Student: A phenylalanine sits on one of the strands in this site on the cyanophage baseplate Pam3 plug gp18 domain-containing protein. The binder is a nanobody.

The target sequence is: MNISEIPLSADNQNFAITIAGTAYRMRLVWRDAFWCLDLLNGDQTSIALSLPLLAGADLLAPYAYLNLGFSMFVNSDTEGQENPTKTDLGIYSHLYVVTE

The starting nanobody is: DVQLVESGGGLVQPGGSLRLSCAASGFTISRNNMGWFRQAPGKEREFIGAIQILIDKTYYADSEQGRFTISRDNSKNTLYLQMNSLRPEDTAVYYCAKAETLGGRIRRPSSYDYWGQGTLVTVSS

Predicted complex (target, then binder):
């Protein structure tokens, strides 16, 4: 099991990323109360849209049937804070990828 | 099936030491957040400490920092709690617990979905 942080900033962002040898695209957008993540294939076709960055379960749990081979989790450095805020993403709140 | 079995409890004199064990089966402890809690009669479960594996960090309750140490033996799939300088107020049933997810808050009992049956520690002269 390997755990890596996806480096983010507190900005809307769109970038390519390689996870376990496969190319993907990620988009992050702040929407009123939450950061939302879109996960796309390398060819930019959709895999999962508007995943809210919430503390707790694997963000990809509803998509387990796709067998992507990785999970994603949010964790905050600040105890008592659950979800990334508009200004702390990538600074005091972090997105992690767990691969086998 | 997920199982947690605590052991190593017993009677110990004030100032003494005790090491508790939590044998896990049905899952791998190195892949999960694990915690220790205790409950004295008539009281709520109290956080002792936990391991957050996303950052490989162990957290302790402020009141217990320095006296208690959490460790694990991954080859035996076992979690440990070393307790030193024991006091009568440490008398309680001690529980190990497995968190449901990696992203939850580790100090809250509600973040844990599997609990052992507990082991009694009595600190008395």
């Amino acid at each position: 099991m390997n755990i890596s942080e996806i480096p983010l900033s507190a900005d809307n962002q769109n970038f390519a990323i390689t996870i376990a040898g496969t190319a993907y695209r990620m988009r992050l957008v702040w929407r009123d109360a939450f950061w939302c993540l879109d996960l796309l294939n390398g060819d930019q076709t959709s895999i999962a849209l508007s995943l809210p960055l919430l503390a707790g379960a694997d963000l990809l749990a509803p998509y387990a049937y796709l067998n992507l081979g990785f999970s994603m989790f949010v964790n905050s450095d600040t105890e008592g804070q659950e979800n990334p805020t508009k200004t702390d993403l990538g600074i005091y709140s972090h997105l992690y990828v767990v691969t086998e | 099936d997920v199982q947690l079995v605590e052991s190593g409890g017993g009677l110990v004199q004030p100032g003494g030491s005790l090491r508790l064990s939590c044998a896990a089966s049905g899952f791998t402890i190195s892949r999960n957040n694990m915690g220790w809690f205790r409950q004295a009669p008539g009281k709520e479960r109290e956080f002792i400490g936990a391991i957050q594996i996303l950052i490989d960090k162990t957290y302790y309750a402020d009141s217990e920092q320095g006296r208690f140490t959490i460790s694990r033996d991954n080859s035996k799939n076992t979690l440990y709690l070393q307790m030193n300088s024991l006091r009568p107020e440490d008398t309680a049933v001690y529980y190990c617990a497995k968190a449901e997810t990696l992203g939850g808050r580790i100090r809250r009992p509600s973040s844990y979905d599997y609990w052992g049956q507990g082991t009694l520690v009595t600190v008395s002269s």

How does it meet that ring and its surroundings?

Tutor: The ring is target F73, and binder L102 in CDR3 rests against it. Also in CDR3, T101 and G103 hydrogen-bond to the backbone of target G56, while R105 and R107 form salt bridges with target E82 and E79, respectively. In CDR2, L54 and I55 lean on target Y96, and in CDR1, R31 pairs with target E100. Numbering is sequential along each chain and follows no antibody scheme. All structures and binding effects here are model predictions, so experiments might show something different.

Student: Take T101S. Binder T101 packs against target G56 and A57 besides making its hydrogen bond. What happens with serine?

Tutor: Predicted binding is about the same, so the starting design remains the reference, meaning the best design so far. Serine keeps the hydrogen bond but loses the packing, which suggests that the threonine methyl adds little.

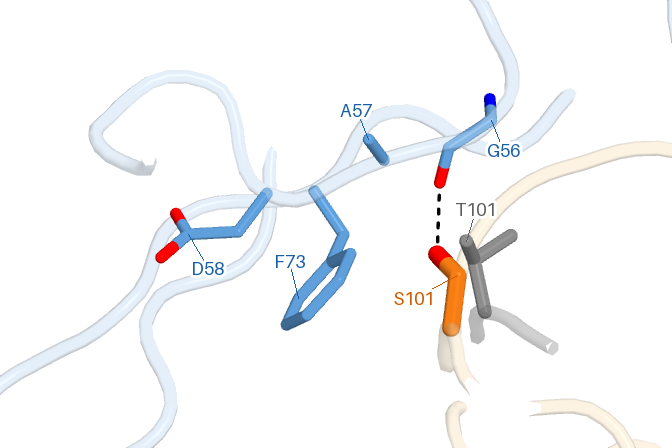
T101S beside target G56, A57, D58 and F73, with the old side chain gray, the new one orange and target residues blue. Only one of the repeated predictions is pictured each time, with dashes for its possible hydrogen bonds; some don't hold up in repeat predictions, and the text doesn't count them.

Student: What about G104I? Binder G104 only grazes target G56.

Tutor: That edit is predicted to impair binding severely, and it is dropped. The variant has no reliable placement on the target. A branched side chain may not fit here, or the loop may need a backbone shape that glycine adopts more easily.

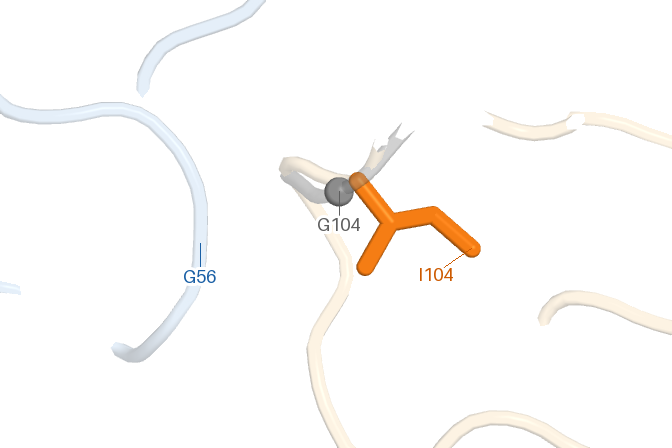
G104I laid onto the earlier design's pose, near target G56.

Student: P109I changes a CDR3 proline that has no lasting contact with the target. Does it matter?

Tutor: The variant is superior by the score and becomes the reference. Isoleucine makes no lasting contact either, so contacts don't explain the gain. Removing the proline ring might let the loop settle differently.

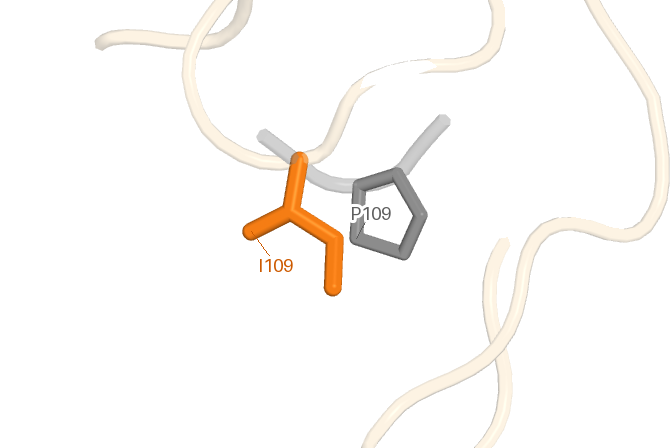
P109I, with no target residue close enough to be drawn.

Student: In this reference, binder G104 shares a backbone hydrogen bond with target V74. How does G104Y fare?

Tutor: It is far inferior by the score, and glycine stays. No dependable bound arrangement emerges. With both an aromatic and a branched residue failing, the likely need is for very little bulk or for glycine's flexibility.

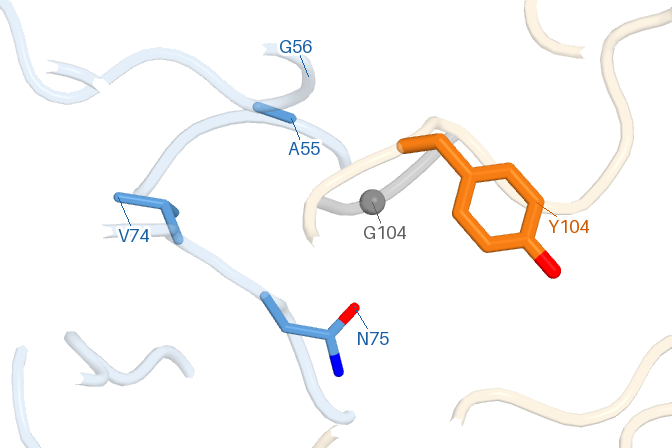
G104Y laid onto the earlier design's pose, near target A55, G56, V74 and N75.

Student: Over in CDR2, I55 lies against target Y96. What does I55T do?

Tutor: It is predicted to improve binding and is carried forward. Threonine only brushes target N75 and Y96, but neighboring binder L54 gains packing against target F73. Perhaps the smaller side chain lets that leucine sit better among the aromatic rings.

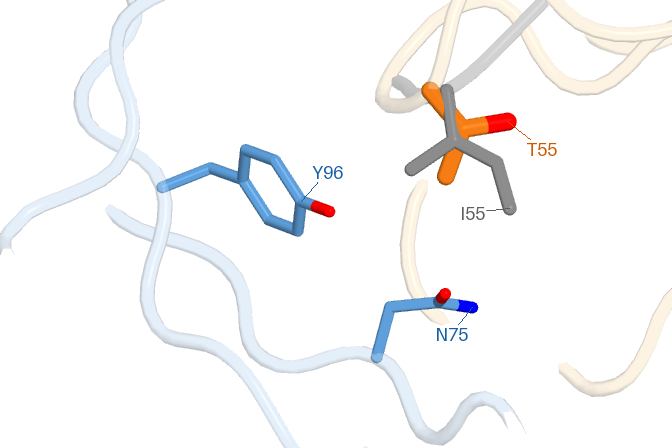
I55T beside target N75 and Y96.

Student: And L102M, at the binder leucine that rests on target F73?

Tutor: The score hardly moves, so the reference keeps leucine. Methionine holds on to F73 and also reaches target M1. A flexible hydrophobic chain seems an adequate substitute, though the added contact brings no evident benefit.

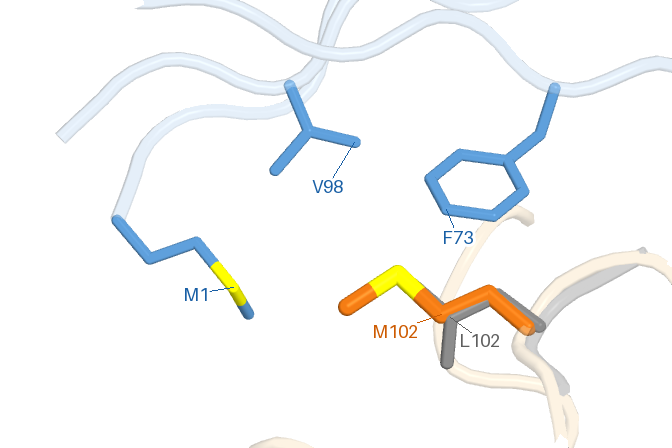
L102M with target M1, F73 and V98.

Student: Suppose T101S is made now, with P109I and I55T in place. Binder T101 still hydrogen-bonds to target G56 and packs against G56 and A57.

Tutor: Again the variant is about level with the reference, and threonine stays. The hydrogen bond survives while the packing goes. In both backgrounds, the hydroxyl that the two residues share appears to be enough.

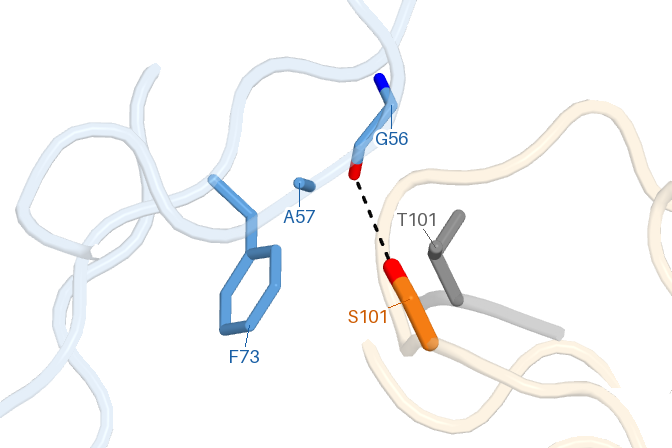
T101S near target G56, A57 and F73.

Student: Binder R31 lies against target M1 and forms a salt bridge with target E100. What comes of R31K?

Tutor: Predicted binding is essentially unchanged, and the edit is not kept. Lysine reproduces both interactions, presumably because it too offers a hydrocarbon stem for the methionine and a positive tip for the glutamate.

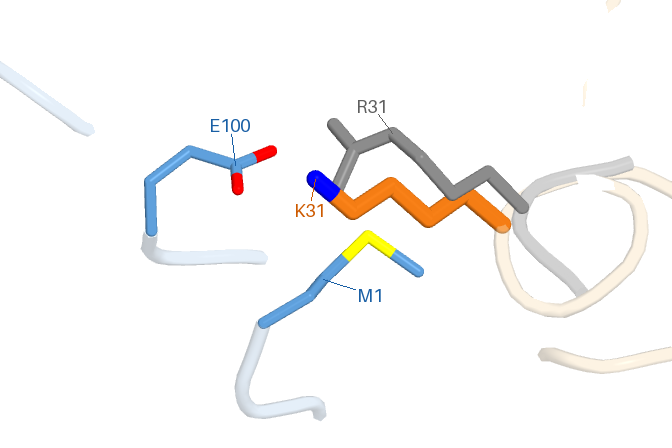
R31K with target M1 and E100.

Student: L102F puts a ring where the binder's leucine meets target F73. How does that turn out?

Tutor: The edit is predicted to impair binding greatly, so it is set aside. Phenylalanine touches target M1, F73 and V98. Binder Q52 gains a hydrogen bond to target N75, and binder R105 gains packing and a hydrogen bond at target A55, but binder T101 stops packing against target G56. The ring may push the loop out of its preferred seat, although the contacts alone don't explain so large a loss.

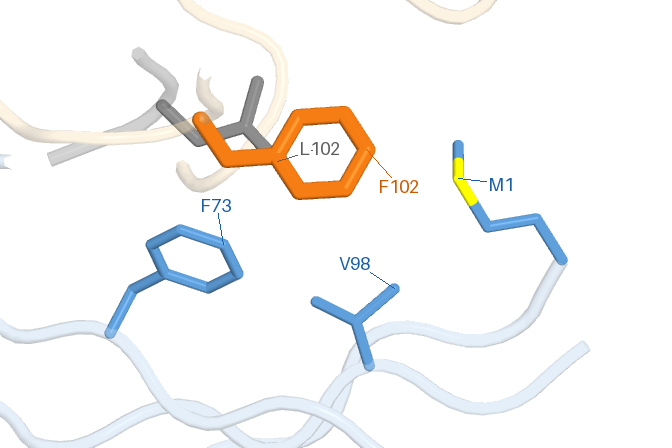
L102F with target M1, F73 and V98.

Student: Then what about L102V, a shorter side chain facing the same target F73?

Tutor: This variant is also far inferior by the score, and leucine remains. Valine still touches F73, but binder T101 loses its packing against target G56 and A57. Shorter reach and branching next to the backbone may both disturb how this stretch of CDR3 lies.

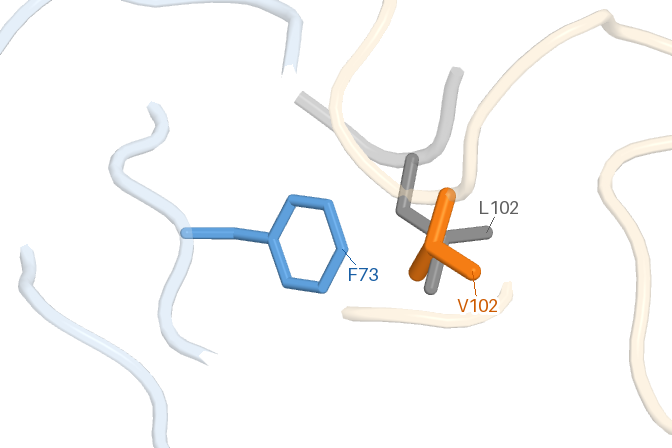
L102V beside target F73.

Student: Binder L54 currently contacts target I3, F73 and Y96. What is the effect of L54G?

Tutor: It is predicted to impair binding sharply, leaving the reference as it is. The nanobody no longer finds a convincing position. Glycine has no side chain to cover those hydrophobic residues, so the edit probably removes an anchor.

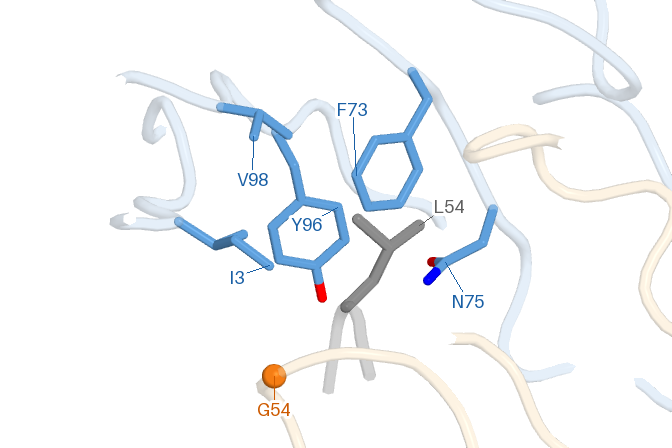
L54G among target I3, F73, N75, Y96 and V98.

Student: And the same swap in CDR3, L102G, opposite target F73?

Tutor: By the score it is far inferior, and it is discarded. Its placement is too uncertain for contacts to be read. Taken together, the variants at this position suggest a need for a medium-sized hydrophobic chain, which leucine and methionine both supply.

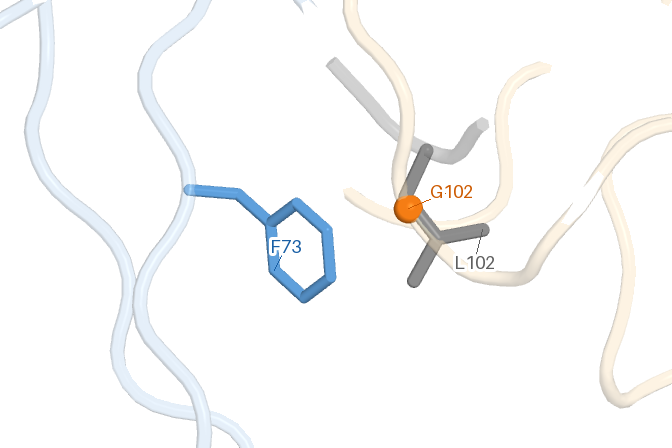
L102G beside target F73.

Student: L54K puts lysine where the binder's leucine touches target I3, F73 and Y96. What follows?

Tutor: Lysine is predicted to impair binding heavily, so L54 stays. There is again no trustworthy structure of the complex. Burying a charge on that patch is probably costly. Alongside the glycine result, this implies that the position needs nonpolar bulk.

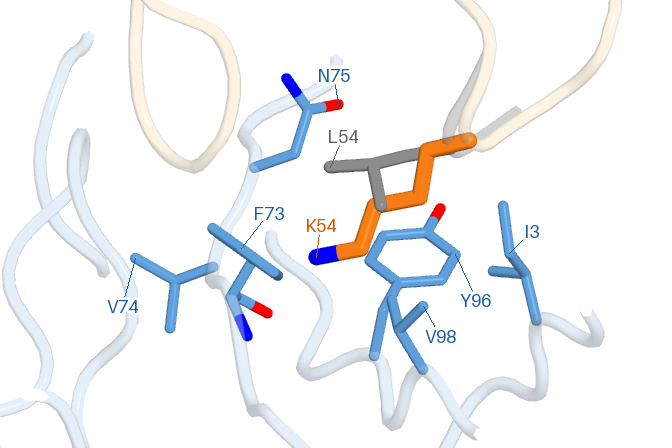
L54K laid onto the earlier design's pose, near target I3, F73, Y96 and V98.

Student: In CDR1, S30 makes only glancing contact with target M1. How does S30A compare?

Tutor: It scores about the same and is not adopted. Alanine skims M1 just as lightly, so the serine hydroxyl seems to contribute little.

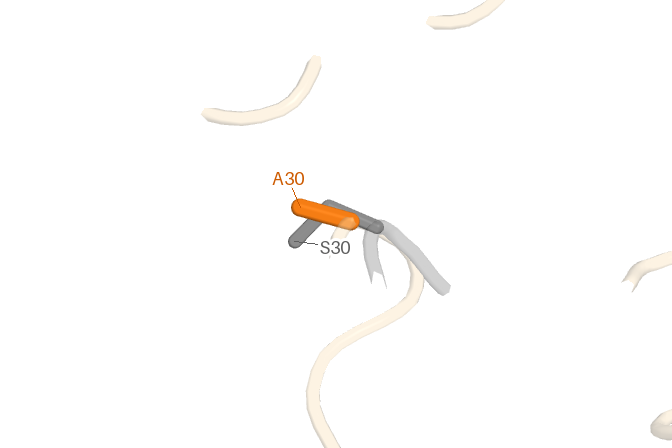
S30A, with no target residue near enough to be drawn.

Student: In the current reference, binder R105 lies against target G80 and hydrogen-bonds to its backbone. What does R105M do?

Tutor: Methionine is predicted to improve binding, and this variant becomes the reference. The hydrogen bond goes, and the side chain packs along target G80, Q81 and E82, while binder L54 loses contact with target I3. A flexible, uncharged chain may fit this loop better, since even polar residues offer carbon atoms to pack against.

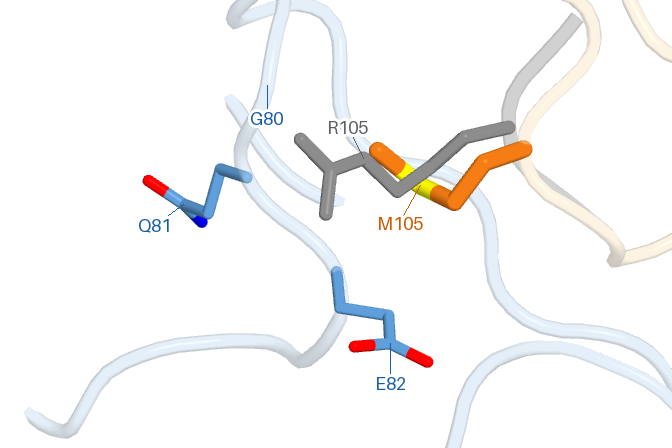
R105M with target G80, Q81 and E82.

Student: What if that methionine, lying along target G80, Q81 and E82, becomes asparagine in M105N?

Tutor: The variant is inferior by the score, so methionine is retained. Asparagine hydrogen-bonds to the backbone of target S76 and T78 and packs against S76. Binder G104 gains backbone hydrogen bonds with target V74 and S76, and binder L54 regains target I3. However, binder I53 loses its packing with target M1 and I3, as does binder R107 with target E79. The new hydrogen bonds apparently don't repay the lost packing, perhaps because polar groups must give up water to form them.

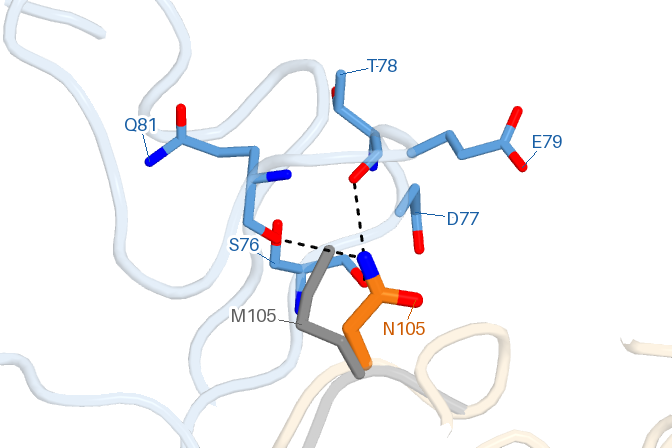
M105N with the old binder laid onto the new pose, near target S76, D77, T78, E79 and Q81.

Student: Next door, binder I106 has no persistent contact with the target. What about I106P?

Tutor: That edit is predicted to impair binding by a wide margin and is rejected. Proline has no persistent contact either. Elsewhere, binder I53 loses target M1 and I3, while binder L54 regains I3. Proline restricts the backbone and removes an amide hydrogen, so it may reshape CDR3 and shift how the whole nanobody sits.

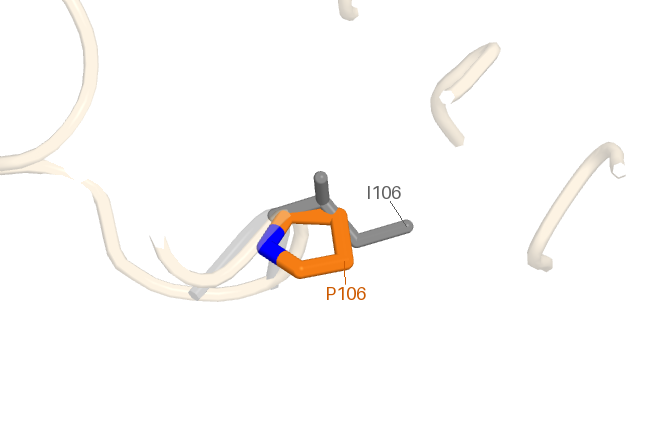
I106P, with no target residue within drawing range.

Student: Which design comes out best overall?

Tutor: The one carrying I55T, R105M and P109I. It is far superior to the start by the score, and its interface is predicted with confidence.

Its sequence is: DVQLVESGGGLVQPGGSLRLSCAASGFTISRNNMGWFRQAPGKEREFIGAIQILTDKTYYADSEQGRFTISRDNSKNTLYLQMNSLRPEDTAVYYCAKAETLGGMIRRISSYDYWGQGTLVTVSS

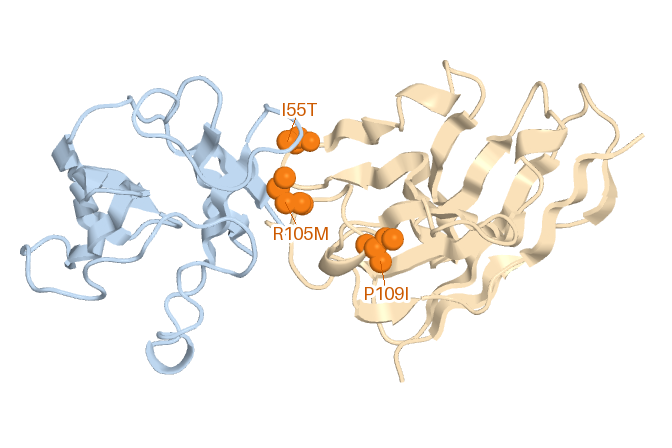
The final complex, with the target pale blue, the binder pale orange and the side chains changed by I55T, R105M and P109I as orange spheres.

Student: So what does this target want from a binder?

Tutor: The predictions favor well-fitted hydrophobic side chains around target F73. Binder L54 covers F73 and Y96, leucine or methionine at binder position 102 meets F73, and binder I53 lies on target M1 and I3.

Along the target's G56 loop, they favor a small hydroxyl residue at binder position 101, with binder G103 supplying a backbone hydrogen bond and glycine kept at 104. Against target G80 to E82, methionine at 105 does better than arginine or asparagine. Threonine at binder position 55 and isoleucine at 109 also help, probably indirectly.

Positive binder residues meet the target's glutamates: R31 pairs with E100, R107 with E79 and R108 with E82. Of these, only position 31 is varied, and lysine serves about equally well.

The predictions disfavor glycine or lysine at binder position 54, glycine, valine or phenylalanine at 102, bulk at 104 and proline at 106. They favor keeping the hydrophobic fit and a suitable CDR3 shape over simply adding contacts.